How does a small helical protein get a grip on a surface made largely of greasy, flexible side chains? That was the problem posed by our target, a polyketide cyclase. Its site combined a helical stretch and a neighbouring loop, rich in methionine, leucine and phenylalanine, with a few positive charges among them.

The target sequence was: MVKSAESVVIARTAAEVFQYVADLRNEPNWHVDIARVPPETDPLPVVGKTYALKFKPFMGKTDGTFTALQVEPGARVEYRADFAGLQPWITYTVEPAGEGARFTRRVEMRPSGLKILMTPMMAFLVPRRNKAFVQNLKRTLES

The starting minibinder, 73 residues long, was: DAERRLEETIEFLEAQYEEFQEFKREFERERRRSGGEEYRRYSRLIREADASADIIRRILSELRRRRRRRRRR

This is the structural model for those sequences.
Amino acid sequence: MVKSAESVVIARTAAEVFQYVADLRNEPNWHVDIARVPPETDPLPVVGKTYALKFKPFMGKTDGTFTALQVEPGARVEYRADFAGLQPWITYTVEPAGEGARFTRRVEMRPSGLKILMTPMMAFLVPRRNKAFVQNLKRTLES
Amino acid sequence: DAERRLEETIEFLEAQYEEFQEFKREFERERRRSGGEEYRRYSRLIREADASADIIRRILSELRRRRRRRRRR
């Protein structure tokens, strides 16, 4: 099991932060491992709908999907991802924090088969990358 | 079909092997910038990546041998 939850406080309202992160077309701006999302992608995910994403190559794969499992407008989006034989559970949450907002990105995945060999590297890298993603988001939205 | 699945498995493992090499190179680069406990953590991760890559290499050797036998038949 590989998991991480990383938070950042952003000097924007919860509504502004949520609107930005819920729009998957913005993902490449702050999530360095996502290269492209089609411009016709819904700006707010629809529960049950599967969205295509292009990732930077990993294990020879570039195509992946996010399926929206839960959407609480202004507050929360939950996805099941599918990429390179991994199916991470991903949760974005946004809550008010003083004059700004706290954004939290949770990710959980269980490597299986021979991918289990990657577990020590992933257990080290995933939290570090997740922390970088949320810091990139703060920088992007505050600039 | 069976030959296609064998080839796809070989390609998958080759990609996984290369990913371990990329992990190792990244960890070596970061280790040169580190000290103390961080240096030791990277050193451990490098050893684990090498051990994992070796496991993959041995499996690939066996699968490539099976591919050669099937192509001769």
């Amino acid at each position: 099991m590989v998991k991480s939850a990383e938070s950042v406080v952003i000097a924007r309202t919860a509504a502004e932060v949520f609107q930005y992160v819920a729009d998957l077309r913005n993902e490449p701006n702050w999530h360095v491992d996502i290269a492209r999302v089609p411009p016709e992608t819904d700006p707010l995910p629809v529960v049950g709908k599967t969205y295509a994403l292009k990732f930077k190559p990993f294990m020879g794969k570039t195509d992946g999907t996010f399926t929206a499992l839960q959407v609480e407008p202004g507050a929360r989006v939950e996805y099941r991802a599918d990429f390179a034989g991994l199916q991470p559970w991903i949760t974005y949450t946004v809550e008010p924090a003083g004059e700004g907002a706290r954004f939290t990105r949770r990710v959980e995945m269980r490597p299986s088969g021979l991918k289990i060999l990657m577990t020590p590297m992933m257990a080290f890298l995933v939290p570090r990358r997740n922390k970088a993603f949320v810091q990139n988001l703060k920088r992007t939205l505050e600039s | 079909d069976a030959e296609r699945r064998l080839e796809e498995t070989i390609e998958f493992l080759e990609a996984q092997y290369e990913e371990f090499q990329e992990f190792k190179r990244e960890f070596e680069r970061e280790r040169r910038r580190s000290g103390g406990e961080e240096y030791r953590r990277y050193s451990r991760l490098i050893r684990e990546a090498d051990a994992s890559a070796d496991i993959i290499r041995r499996i690939l050797s066996e699968l490539r041998r099976r591919r050669r036998r099937r192509r001769r038949r």

Every gain, loss and neutral effect you will meet was a computed estimate, as was every structure, and nothing was measured.

At the start, the binder's first helix lay against target loop residues F58 and M59 and reached along the target from L114 to L125. Its second helix met target L114, L117, P120 and F124. A script chose the edits, and each mutant was compared with the parent, meaning the best design up to that point.

## Mutant 1: L45->V

We begin on the second helix with L45->V, which ranked better than the start. Leucine had rested on target F124, whereas the shorter, branched valine also reached P120 and M121, suggesting a closer fit against this nonpolar patch. The first helix adjusted too: binder E19 gained a salt bridge to target K115, while binder F12 lost its hold on target M59 and K115. This became the parent.

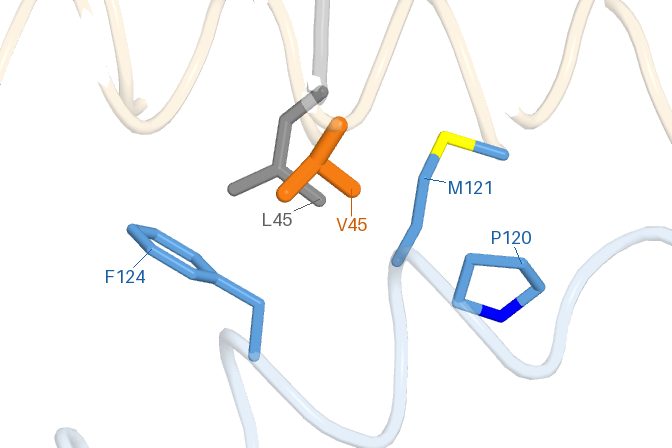
L45->V, with the old side chain in gray, the new one in orange, and target P120, M121 and F124 in blue. Dashes in these pictures mark polar contacts in a single prediction; the text follows the consensus of the predictions, so the two can differ.

## Mutant 2: Q16->M and F20->T

Together, Q16->M and F20->T on the first helix were predicted to be advantageous. Glutamine had touched target L114, while methionine spread across M59, L114, L117 and M118, as a flexible nonpolar chain can. Threonine kept phenylalanine's contact with target M121 but gave up L117. The binder also shifted on the target, and neither edit could be credited alone. Both were carried forward.

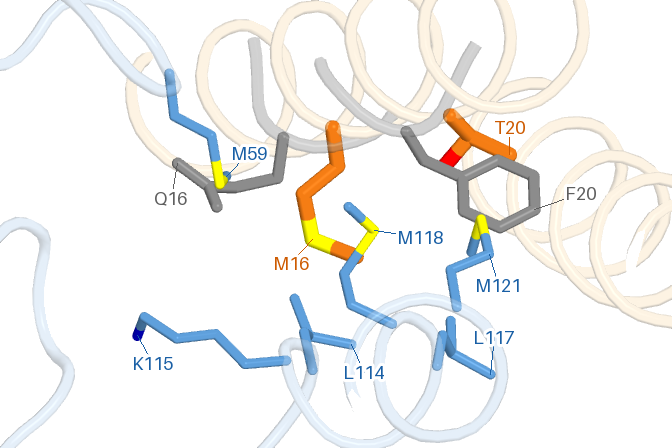
Q16->M and F20->T near target M59, L114, L117, M118 and M121, with the old binder superimposed on the new pose.

## Mutant 3: M16->E and E26->D

The first-helix pair M16->E and E26->D ranked far worse. In the parent, binder M16 sat among mostly hydrophobic residues, and binder E26 formed a salt bridge with target R129. The mutant could not be placed reliably, so its contacts were unknown. A charge in the greasy patch, an acid with shorter reach, or both may have been responsible. The parent stayed.

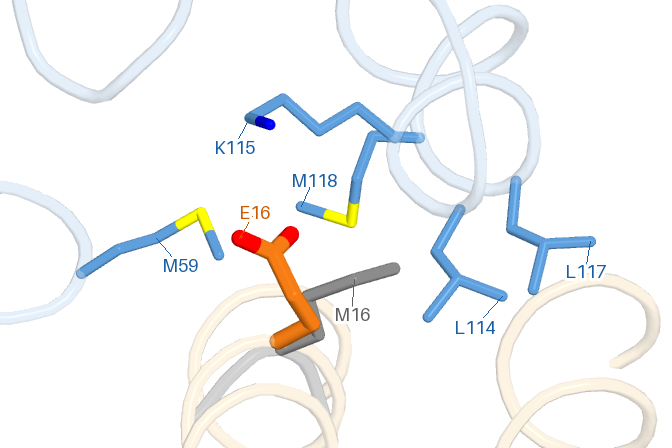
M16->E, overlaid on the parent's pose, near target M59, L114, K115, L117 and M118.

## Mutant 4: F12->L

On its own, F12->L in the first helix was superior by the score. Phenylalanine had touched target M59, L114 and K115, and leucine kept only L114. The contacts did not explain the gain, a reminder that touching more of the target need not make a better design. Leucine was kept.

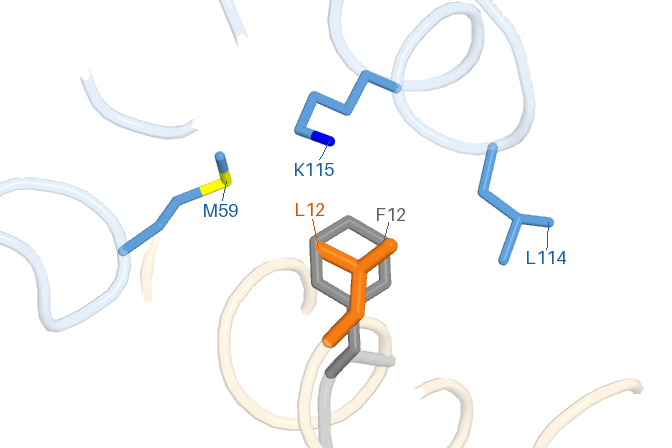
F12->L beside target M59, L114 and K115.

## Mutant 5: R41->A

With R41->A on the second helix, the ranking hardly moved. Arginine had stood close to the like charge of target R128, and alanine merely grazed R128 and F124. However, binder E38 lost its salt bridge to that same target arginine, so relief from repulsion may have been offset by lost attraction. The edit was not adopted.

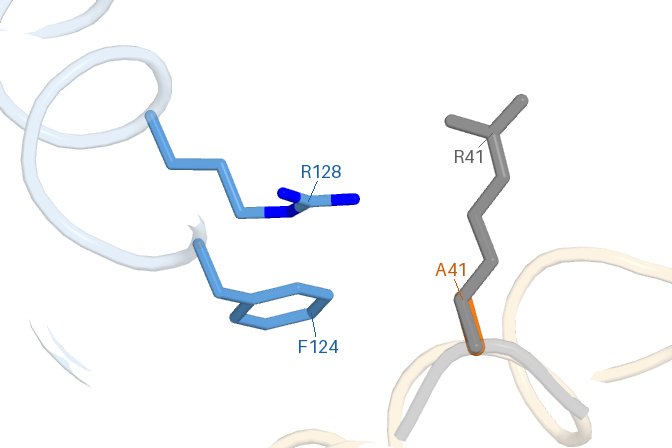
R41->A beside target F124 and R128.

## Mutant 6: Y42->V

Next door, Y42->V was predicted to be tolerated, with no clear gain. Tyrosine and valine both leaned on target F124, which suggested that this contact did not require an aromatic ring. The parent retained tyrosine.

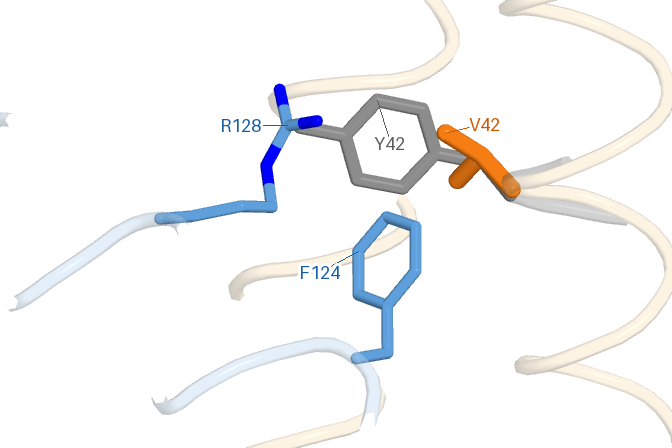
Y42->V with target F124 and R128.

## Mutant 7: I59->V

Farther along the binder's second helix, I59->V came out about level with the parent. Isoleucine had only brushed target L114 and L117, and valine made no consistent contact. There was probably little to lose at this fringe of the interface, and the parent stood.

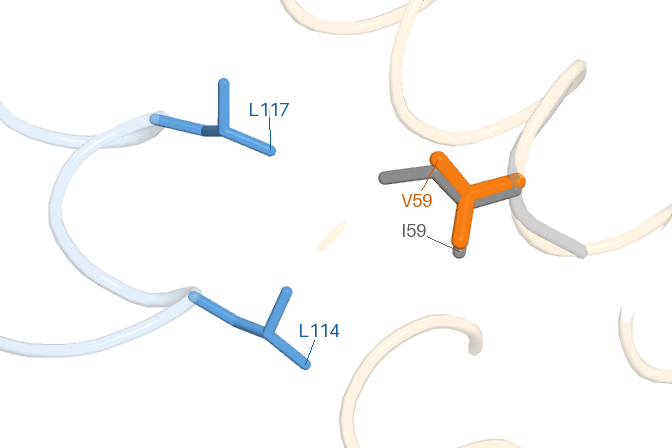
Binder edit I59->V near target L114 and L117.

## Mutant 8: L13->F and T20->V

Combining L13->F and T20->V on the first helix was predicted to be severely damaging. Phenylalanine met target L114 just as leucine had, while valine kept threonine's contact with target M121 and added M118. Binder M16 lost touch with target K115, but these modest changes hardly accounted for so large a drop. Both edits were discarded, with the blame unresolved.

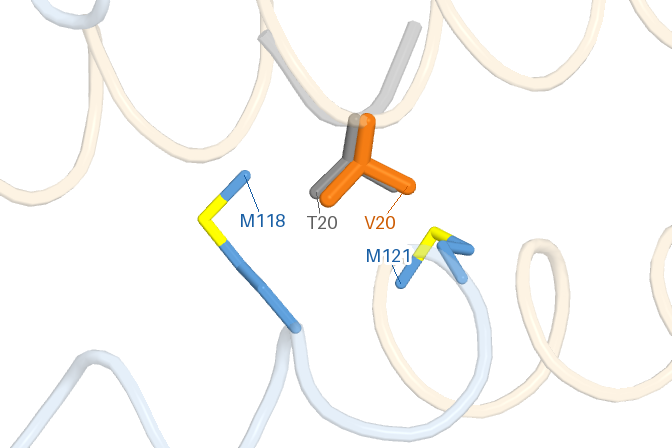
T20->V beside target M118 and M121.

## Mutant 9: T20->Y

The single edit T20->Y ranked about the same as the parent. Where threonine had touched only target M121, tyrosine lay against L117, M118 and M121 and hydrogen-bonded to the backbone of L117 and M121. Among other rearrangements, binder F23 gained target F124 but lost F58 and M118. A large side chain evidently fitted, perhaps at its neighbours' expense. Threonine remained.

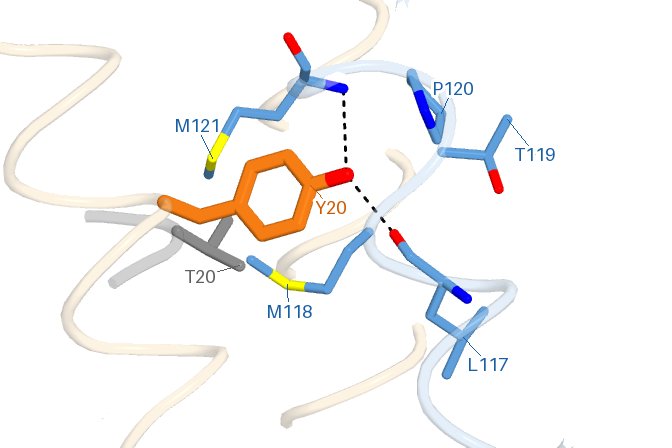
T20->Y along the target stretch from L117 to M121.

## Mutant 10: F23->Y and V45->A

With F23->Y on the first helix and V45->A on the second, this mutant was inferior by the score. Tyrosine held on to target F58, M121 and L125 but lost M118, and alanine kept target F124 but lost M121. Either adding a hydroxyl among nonpolar residues or trimming the valine could have loosened the packing. Neither edit went forward.

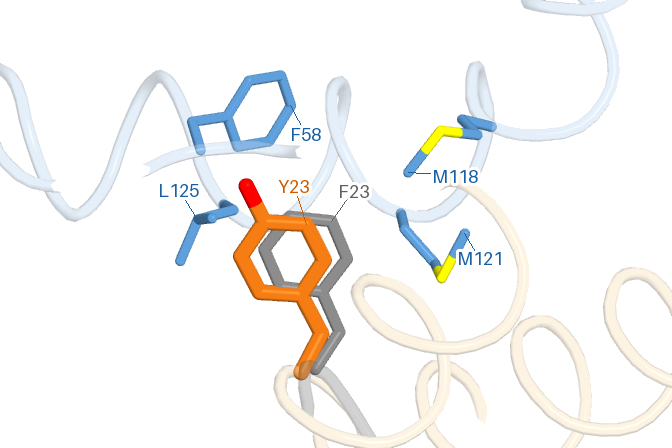
F23->Y among target F58, M118, M121 and L125.

## Mutant 11: M16->L

Back on the first helix, M16->L ranked worse. Leucine preserved methionine's contacts with target M59, L114, K115 and M118 but missed L117, which binder I56 now touched. Since both side chains were hydrophobic, shape was the likely difference, with methionine's longer, unbranched chain following the surface more closely. The parent kept methionine.

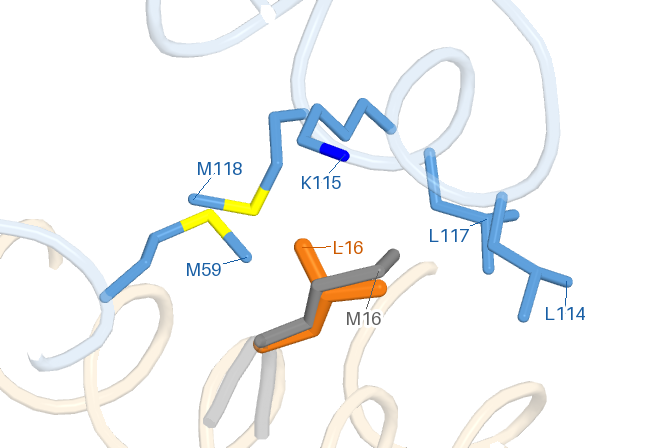
M16->L among target M59, L114, K115, L117 and M118.

## Mutant 12: L13->I and V45->D

Pairing L13->I with V45->D, one on each helix, gave a mutant that was far inferior by the score. The binder adopted a different pose, with its residue 13 moving from target L114 to M118 and M121. Aspartate traded valine's packing on target M121 and F124 for a salt bridge with R128. Plausibly the charge was unwelcome on the nonpolar patch, although the pairing left that unproven. Both edits were dropped.

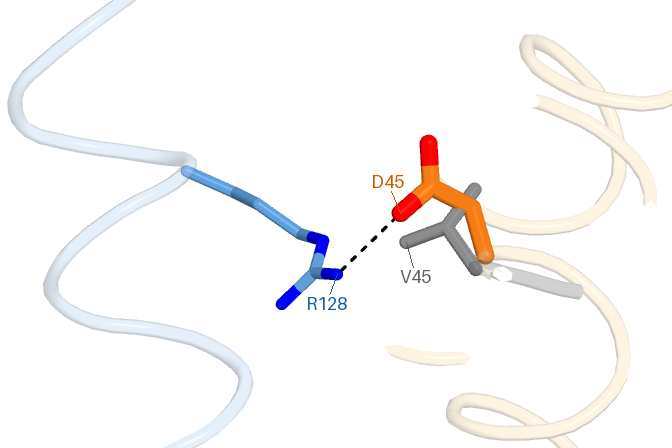
V45->D and target R128, with the old binder superimposed on the new pose.

## Mutant 13: L12->F and V45->G

The mutant carrying L12->F and V45->G ranked much worse. Phenylalanine regained target M59 and K115 alongside L114, while glycine lost target M121 and scarcely reached F124. Phenylalanine had already ranked below leucine at this position, and glycine both removes packing and tends to destabilize a helix, so each may have contributed. The parent was unchanged.

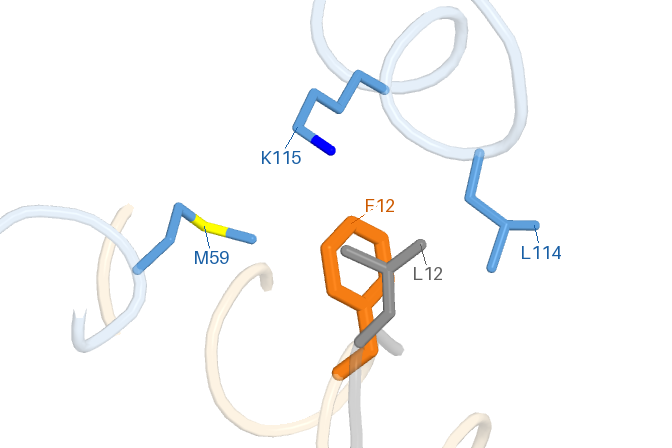
L12->F beside target M59, L114 and K115.

## Mutant 14: T9->D and E19->Q

Two first-helix edits, T9->D and E19->Q, together ranked better. Aspartate settled against target L114, which threonine had only skimmed, and binder L12 gained target K115. Glutamine reproduced glutamate's contacts with target F58, M59 and M118, including the hydrogen bond to the M59 backbone. Shedding a charge beside nonpolar residues may have helped, as may the closer approach at binder position 9. Both edits entered the parent.

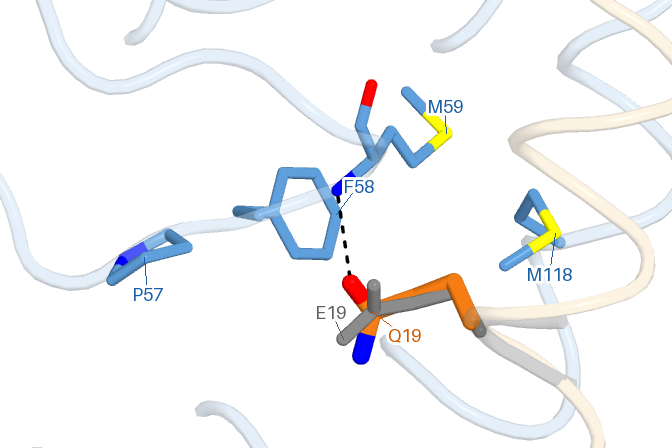
E19->Q beside target P57, F58, M59 and M118.

## Mutant 15: E38->Q and E48->W

On the second helix, E38->Q with E48->W was predicted to be damaging. Glutamine replaced the salt bridge to target R128 with a hydrogen bond, and tryptophan, for all its bulk, found only target P120, as glutamate had. Weaker charge pairing or an exposed ring could have explained the loss. Both glutamates stayed.

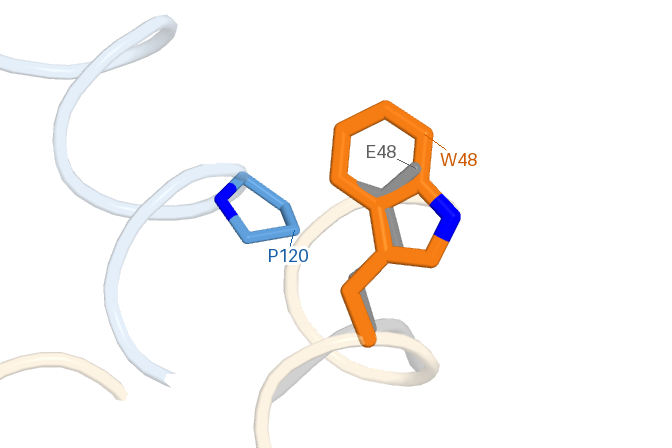
E48->W beside target P120.

## Mutant 16: M16->R

By the score, M16->R was greatly inferior to the parent. Methionine had nestled against target L114, K115, L117 and M118, but with arginine no dependable arrangement of the complex emerged. Arginine had length and flexibility, so the likely trouble was its positive charge, amid hydrophobic residues and near target K115. The edit was rejected.

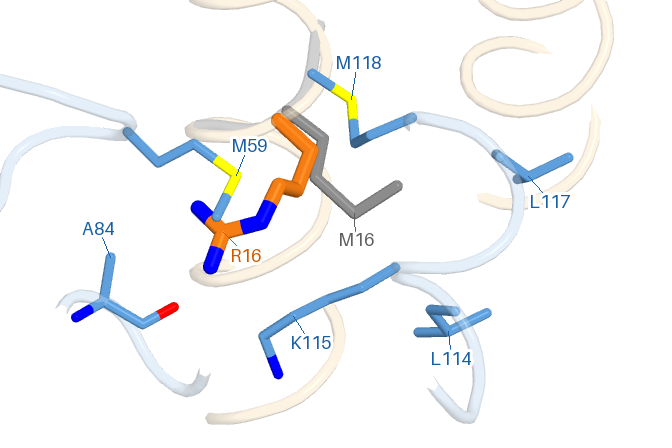
M16->R, overlaid on the parent's pose, near target M59, L114, K115, L117 and M118.

## Mutant 17: V45->T and I56->H

The second-helix edits V45->T and I56->H ranked far worse. Valine had packed against target M121 and F124, and isoleucine had lightly touched target L117. The mutant's placement was too uncertain to assign new contacts. Both edits added polarity, which might have disturbed the interface or the packing between the binder's own helices. Neither was kept.

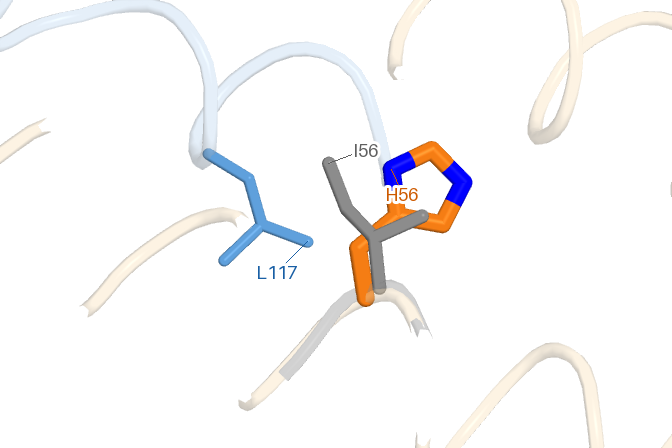
I56->H, overlaid on the parent's pose, near target L117.

## What this target wanted

The best design overall was mutant 14, carrying T9->D, F12->L, Q16->M, E19->Q, F20->T and L45->V. It ranked far better than the start, and its interface was predicted with confidence.

Its sequence was: DAERRLEEDIELLEAMYEQTQEFKREFERERRRSGGEEYRRYSRVIREADASADIIRRILSELRRRRRRRRRR

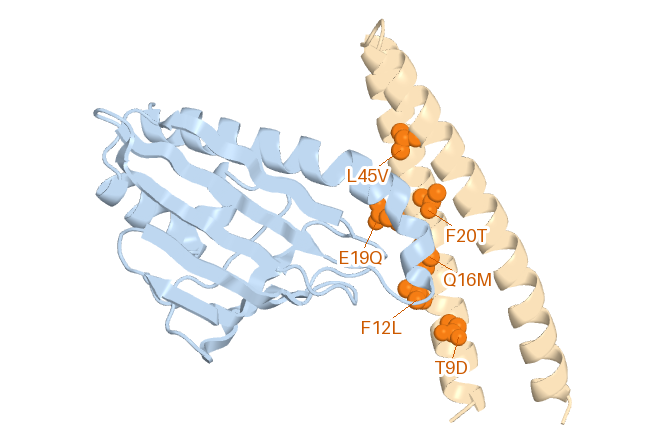
The whole final complex, with the target in pale blue, the binder in pale orange, and side chains that differ from the start as orange spheres.

So what should you take away? The predictions favored a hydrophobic centre with well-matched shapes. On the binder's first helix, that meant flexible M16 against target L114, L117 and M118, leucine over phenylalanine at position 12, and the rings of F23 and F27 against target M121 and L125, although F27 was never varied. On the second helix, it meant compact, nonpolar V45 against target M121 and F124.

Around that centre, the favored design used polar side chains. Binder Q19 and S52 hydrogen-bonded to the target backbone at M59 and L117, and binder E26 and E38 paired with target R129 and R128, respectively. There was some freedom as well, since the binder tolerated tyrosine at 20, alanine at 41, and valine at 42 or 59.

The predictions argued most directly against arginine at binder position 16, and less strongly against leucine there. They also disfavored glutamate at 16, smaller or polar residues at 45, replacements for L13 or F23, and changes to the salt-bridging glutamates, though all of that evidence came from paired edits. Above all, they favored keeping binder positions 16 and 45 nonpolar and closely fitted, with acids at the rim to meet the target's arginines.